# Reshaping a minibinder for the ribonuclease P protein

We begin with a helical minibinder of 68 residues, which lies across the helices and strands of its target, the protein component of ribonuclease P from Actinomycetota.

Starting design: QEEEEEEEELKKIFELLKKEHPELSLEELANGFFAGLVMSGKFSAEDLEKVKEFFEKNGVEINDFELQ

Target: MPDTRRRKRGRLSRSAEFERAYRQGRSHSNRHLVVYAFARGTGEEPRLGVSVSRKVGGAVDRNRVKRLLREAYAAEVELVPAGHDVVVVARPSARELAEREGLQGVRAALRELLEKAGSR

Folding the sequences together gives this model.
Amino acid sequence: MPDTRRRKRGRLSRSAEFERAYRQGRSHSNRHLVVYAFARGTGEEPRLGVSVSRKVGGAVDRNRVKRLLREAYAAEVELVPAGHDVVVVARPSARELAEREGLQGVRAALRELLEKAGSR
Amino acid sequence: QEEEEEEEELKKIFELLKKEHPELSLEELANGFFAGLVMSGKFSAEDLEKVKEFFEKNGVEINDFELQ
């Protein structure tokens, strides 16, 4: 019988996949946000993921923060390192930032972290 | 017993994350790890649900996550 084990998924294969996901992510944080930059293979366009803590507030508040983060990302996308995907995690204080400073405040908070991700 | 082995593997990985990122909360570590799994594209929706359930069973909430 031919040996078909070359492409089996098992605990070892799954462990390596978990480790790669964990190892590829670098984080930078400030008072309002955590940014993870994940190195990816060649040839694919960068993607954005948005994660908003329930401690930010109710659905309306969280949706506002998500929208502002998408807009801020679009305005700052040139800072994203080549060959990376970005995940932005909003901390609870992001609601206050969004209420007080709107898009400009969220952009500034995001830009700070994207500049750190690019310089390293 | 594959399910038990997967939980032990996740526990080991999470312990490593805590050691390497002492400045992040447990919630932030879990959500960064979960996002990494989603972004990798190597895990089925069933696999991702199992990971989410593991964290929630251990008292760590996984945020709403939106891939754009």

The binder's first helix runs along a target helix, covering the target's Phe18 and Tyr22. Its second helix rests on the target's strands, and its tail pairs backbone to backbone with the target's Leu48 and Val50. Around the edges, acidic binder residues meet target arginines and lysines.

All structures and binding effects here are computed predictions, with no laboratory measurement behind them. Each candidate is made from the best design so far, the incumbent, and compared with it. Residues belong to the binder unless marked as the target's.

## 1. E28D

Our first change, E28D, leaves predicted affinity about the same. The shorter side chain in the second helix stops packing against target Arg91 but keeps the salt bridge to it, along with the backbone hydrogen bond to target Tyr36. Either acid seems to serve, and Glu28 stays.

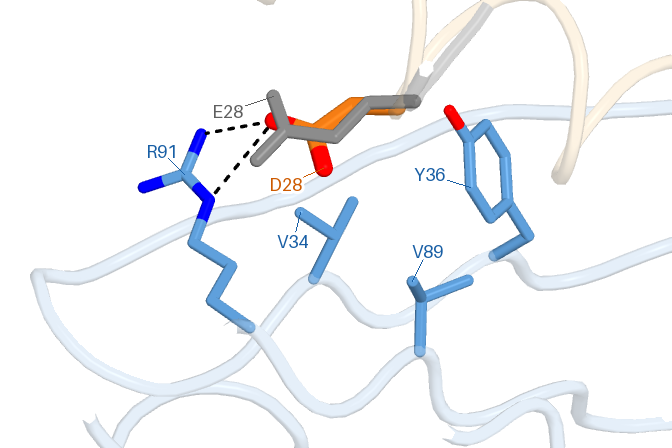
E28D is shown with the old side chain in gray, the new one in orange, and target Val34, Tyr36 and Arg91 in blue. Dashes in these pictures mark polar contacts in a single prediction; the discussion ignores those that don't recur across predictions.

## 2. I13F, E28N and F43W

Combining I13F, E28N and F43W gives a candidate that ranks worse. Phe13 and Trp43 keep hold of target Phe18 and reach further along its helix, while neutral Asn28 loses the salt bridge to target Arg91. Since aspartate is tolerated there, the missing charge is a plausible cause, though the larger rings may contribute.

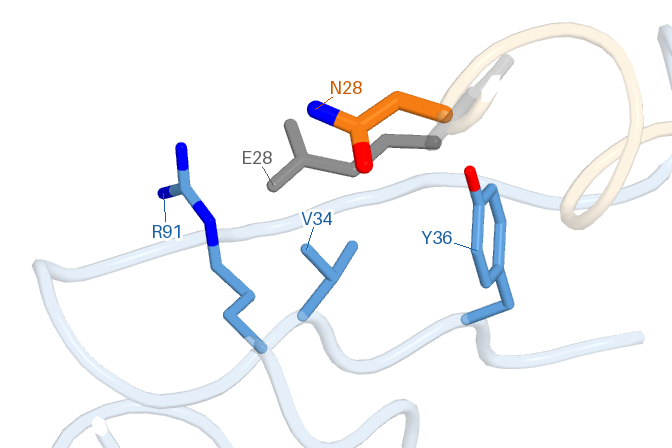
E28N appears beside target Val34, Tyr36 and Arg91.

## 3. L10I and E66R

With L10I and E66R, the candidate scores level with the incumbent, which we keep. Ile10 covers target Phe18 as leucine does. In the tail, Arg66 gives up salt bridges to target Lys66 and Arg70 but preserves the backbone pairing with target Val50, which may matter more than the charge.

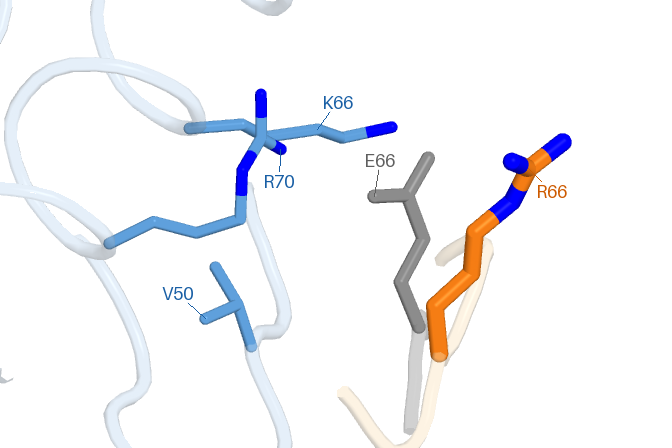
E66R is drawn with target Val50, Lys66 and Arg70.

## 4. A35I, L37V and M39Y

Next come A35I, L37V and M39Y, all in the second helix, and predicted affinity decreases sharply. Ile35 and Val37 keep their partners, and Tyr39 adds hydrogen bonds to the backbone of target Leu48 and Gly49. Yet Phe65 loses its packing against target Gly49 and Val87. Extra bulk at 35 or 39 may be crowding out the tail.

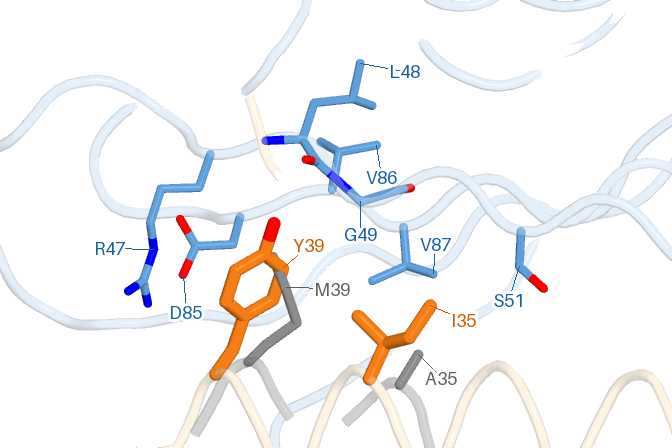
M39Y and A35I are shown with target Arg47, Leu48, Gly49, Asp85 and Val87.

## 5. A35G and L67K

The pair A35G and L67K ranks better, and both changes carry forward. Gly35 only grazes target Val87, against which alanine rested, and in the tail Lys67 trades leucine's packing on target Arg47 for a nearby like charge. Ile13 does gain contact with target Tyr22, but the local contacts don't explain the improvement, and neither change can be credited alone.

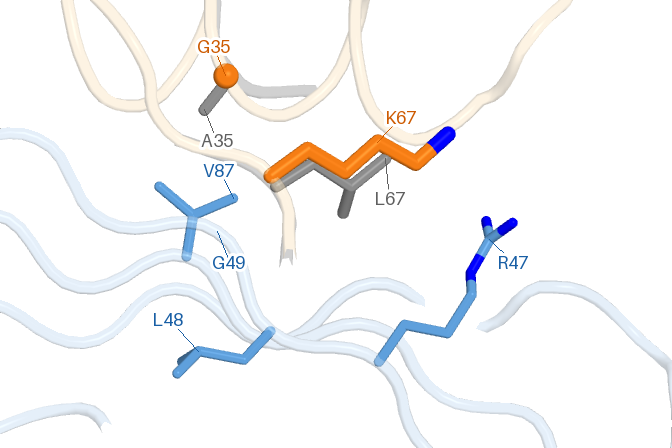
L67K and A35G appear with target Arg47, Leu48, Gly49 and Val87.

## 6. E6M

On its own, E6M increases predicted affinity and gives us a new incumbent. Glu6, in the first helix, formed a salt bridge with target Arg14. Methionine instead lies against that arginine and target Phe18, while Glu9 picks up the salt bridge. A flexible, nonpolar side chain probably helps by covering more of the aromatic ring.

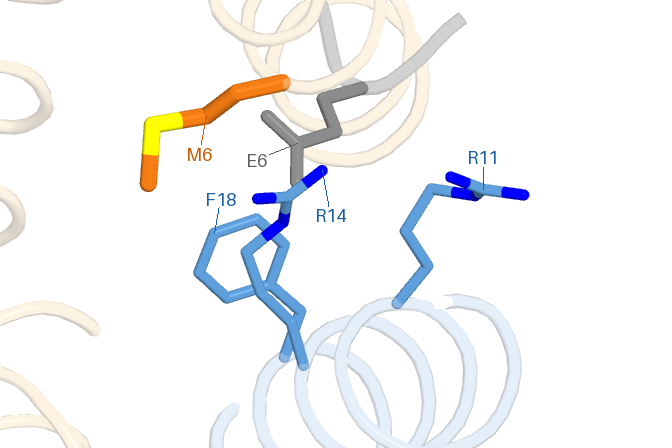
E6M is seen alongside target Arg11, Arg14 and Phe18.

## 7. M39G, F65Y and K67Y

A candidate carrying M39G, F65Y and K67Y scores below the incumbent. Gly39 keeps the backbone hydrogen bond to target Arg47 but loses methionine's packing there and on target Leu48 and Asp85. Tyr65 lets go of target Val87. Tyr67 adds packing and a hydrogen bond to target Arg47, apparently too little to offset the thinner cover over the strands.

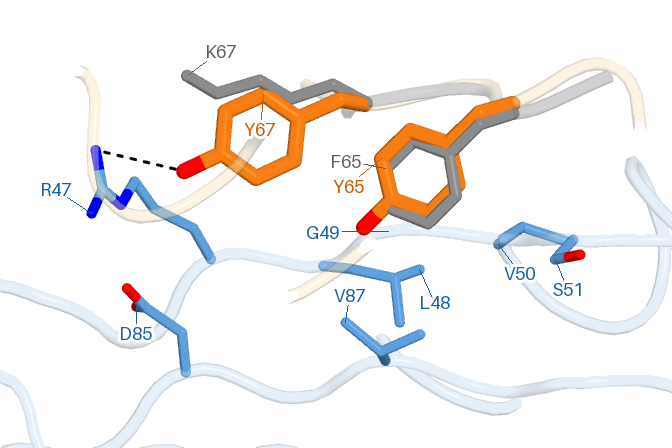
F65Y and K67Y are drawn with target Arg47, Gly49, Val50, Ser51 and Val87.

## 8. L16A

L16A makes no appreciable difference to the ranking, so Leu16 remains. Alanine still touches target Tyr22 from the first helix, suggesting that this contact needs little bulk.

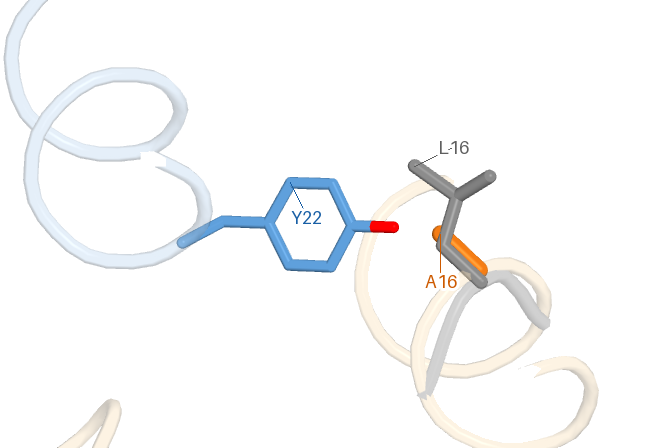
L16A is shown next to target Tyr22.

## 9. M6I, E9F and V38I

Together, M6I, E9F and V38I decrease predicted affinity. Ile6 keeps methionine's partners, and residue 38 makes no lasting target contact in either form. Phe9 spreads over target Ser15, Phe18 and Glu19 but drops the salt bridge to target Arg14. This polar edge may prefer a charged residue, although the isoleucines could also be responsible.

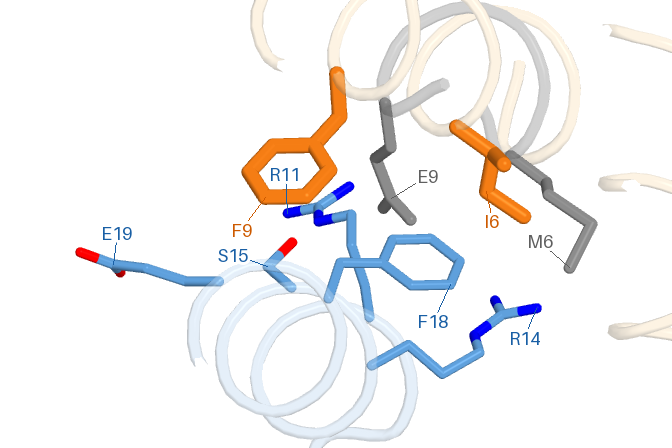
E9F and M6I appear with target Arg14, Ser15, Phe18 and Glu19.

## 10. E9K, F14W and H21Y

Now take E9K, F14W and H21Y: this candidate scores above the incumbent and replaces it. Lys9 still lies against target Phe18, and the salt bridge from this position switches from target Arg14 to target Glu19. In the loop, Tyr21 packs against target Ser27 and hydrogen bonds to its backbone, where histidine had no lasting contact. Residue 14 stays off the interface. The new polar contacts may explain the gain, but we cannot separate the changes.

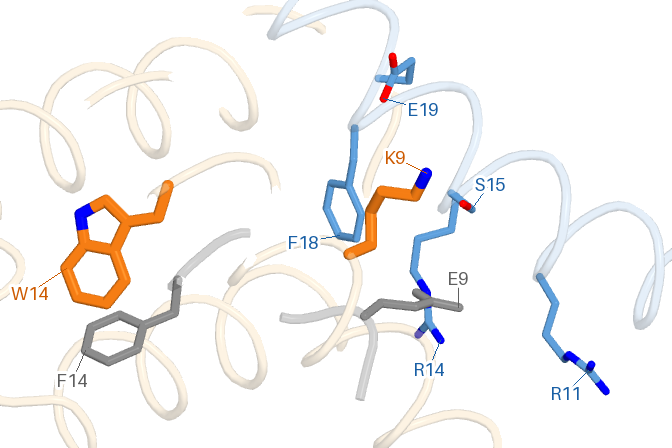
E9K and F14W are shown with target Arg14, Phe18 and Glu19.

## 11. L24N, G36L and K42E

The combination of L24N, G36L and K42E ranks far worse. Asn24 exchanges the loop's nonpolar contact with target Val34 for a hydrogen bond to target Ser27. Leu36 presses against target Tyr36, Phe38 and Val87, where glycine made little contact, and Glu42 puts negative charge beside target Glu17. Lost packing, crowding and repulsion are all possible causes.

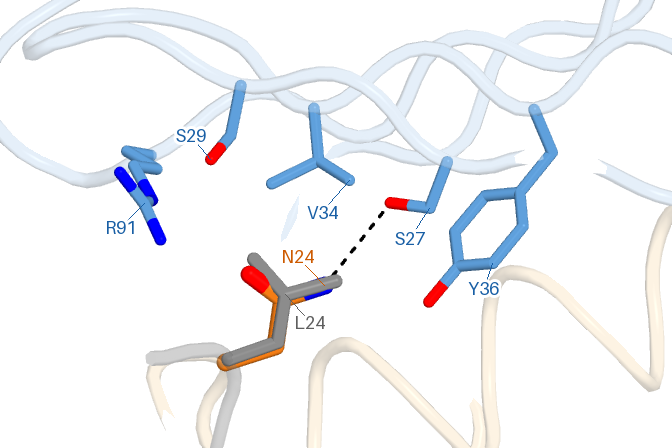
L24N is drawn among target Ser27, Ser29, Val34 and Tyr36.

## 12. M39R and F43N

With M39R and F43N, predicted affinity decreases steeply. Arg39 brings a positive charge up to target Arg47 and no longer reaches target Leu48. Asn43 only brushes the helix where phenylalanine covered target Arg14, Glu17 and Phe18. Both changes put polar groups where nonpolar ones packed, and either could be costly.

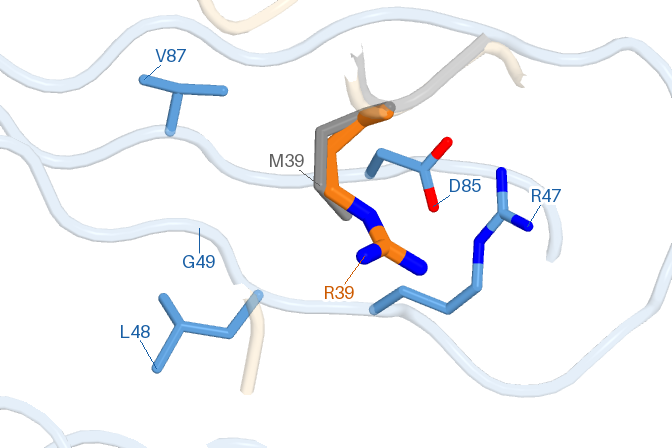
M39R appears with target Arg47, Leu48 and Asp85.

## 13. E23L

The single change E23L scores below the incumbent. Glu23, in the loop, only skims target Ser29 and Arg91, and leucine finds no stable partner. Further off, Glu2 loses target Arg11 and Phe33 loses target Phe18. The effect may be indirect, since the local contacts explain little.

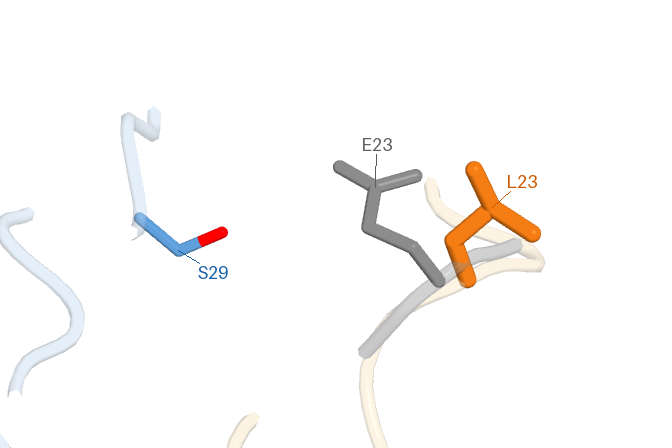
E23L is shown near target Ser29.

## 14. E23T, E27Q and K67M

When E23T, E27Q and K67M come together, the candidate ranks worse. Positions 23 and 67 remain at the fringe of the interface. The clearest local loss is the salt bridge from Glu27 to target Lys55, which neutral glutamine cannot form. Phe33 also slips off target Phe18 again, so the cause may be shared.

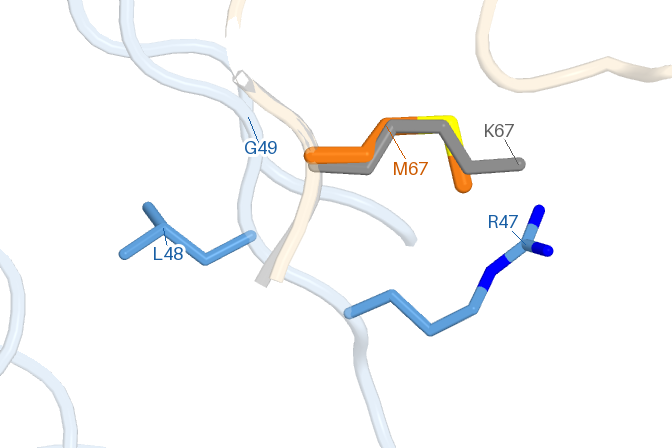
K67M is seen with target Arg47, Leu48 and Gly49.

## 15. L10P

L10P scores far below the incumbent. Leucine's contact with target Phe18 disappears, as do the salt bridges from Glu2 and Glu5 to target Arg11. Proline cannot donate a helical backbone hydrogen bond, so it probably distorts the first helix in a way the earlier isoleucine does not.

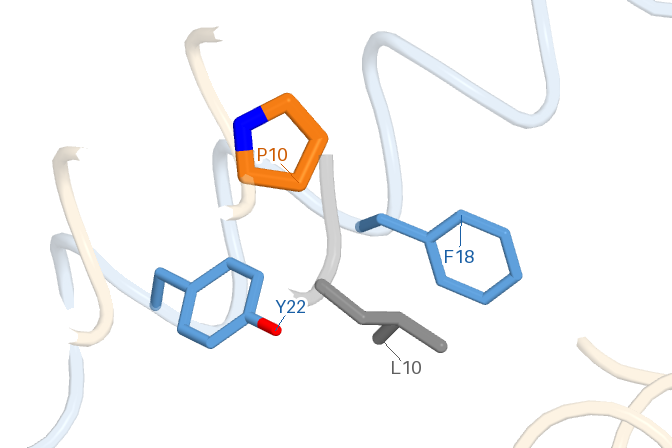
L10P is drawn with target Phe18 and Tyr22.

## 16. E20L

With E20L, predicted affinity decreases. Glu20, late in the first helix, hydrogen bonds to target Tyr22, whereas leucine hardly reaches it. The tyrosine seems to favor a polar partner here.

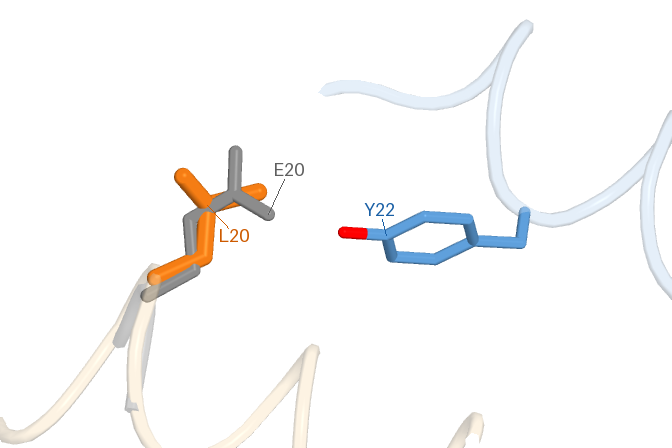
E20L appears beside target Tyr22.

## 17. K9R

K9R ranks about even with the incumbent, and Lys9 stays. Arginine keeps the packing against target Phe18 without the salt bridge to target Glu19, which suggests that this bridge is dispensable.

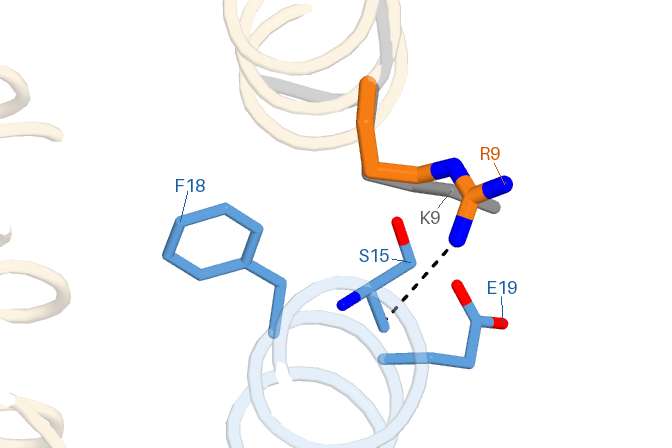
K9R is shown with target Ser15, Phe18 and Glu19.

## 18. M39A

The change M39A ranks far worse. Alanine keeps the backbone hydrogen bond to target Arg47 and still touches target Asp85, but no longer packs against target Arg47 or Leu48. Phe65 also loses target Val50. Here position 39 changes alone, and the likely lesson is that methionine's long side chain fills space that alanine cannot.

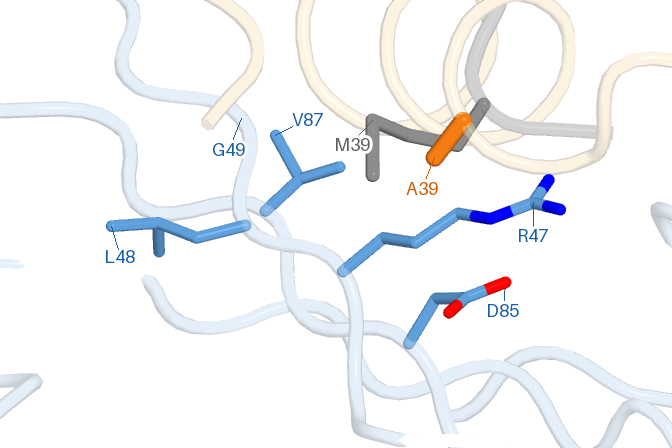
M39A is drawn with target Arg47, Leu48, Asp85 and Val87.

## The resulting design and what the target wants

The best design is candidate 10, which carries E6M, E9K, F14W, H21Y, A35G and L67K. It ranks far better than the start, and its interface is predicted with confidence.

Final design: QEEEEMEEKLKKIWELLKKEYPELSLEELANGFFGGLVMSGKFSAEDLEKVKEFFEKNGVEINDFEKQ

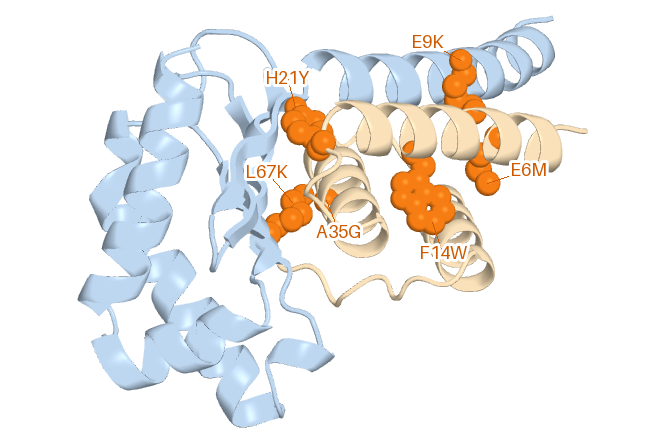
The final complex shows the target in pale blue and the binder in pale orange, with side chains that differ from the start as orange spheres.

The predictions favor nonpolar cover over target Phe18 and Tyr22, supplied by Met6, Leu10, Ile13, Leu17, Phe33, Leu37 and Phe43. Met6 is the only improvement demonstrated alone. Over the strands, they favor long, flexible, uncharged Met39, since every candidate replacing it ranks worse. Nearby, Phe65 packs against the sheet while residues 66 and 68 pair with the target's backbone.

At the rim, the predictions favor keeping Glu20 and Glu23 and, less certainly, acids at 27 and 28 facing target Lys55 and Arg91. A long, charged residue at 9, tyrosine at 21 and glycine at 35 also look suitable, though their support comes mostly from combined changes.

The predictions argue against proline in the first helix and leucine at 20 or 23. More tentatively, they disfavor bulk at 35 and 36, small polar residues at 24 and 43, and an acid beside target Glu17.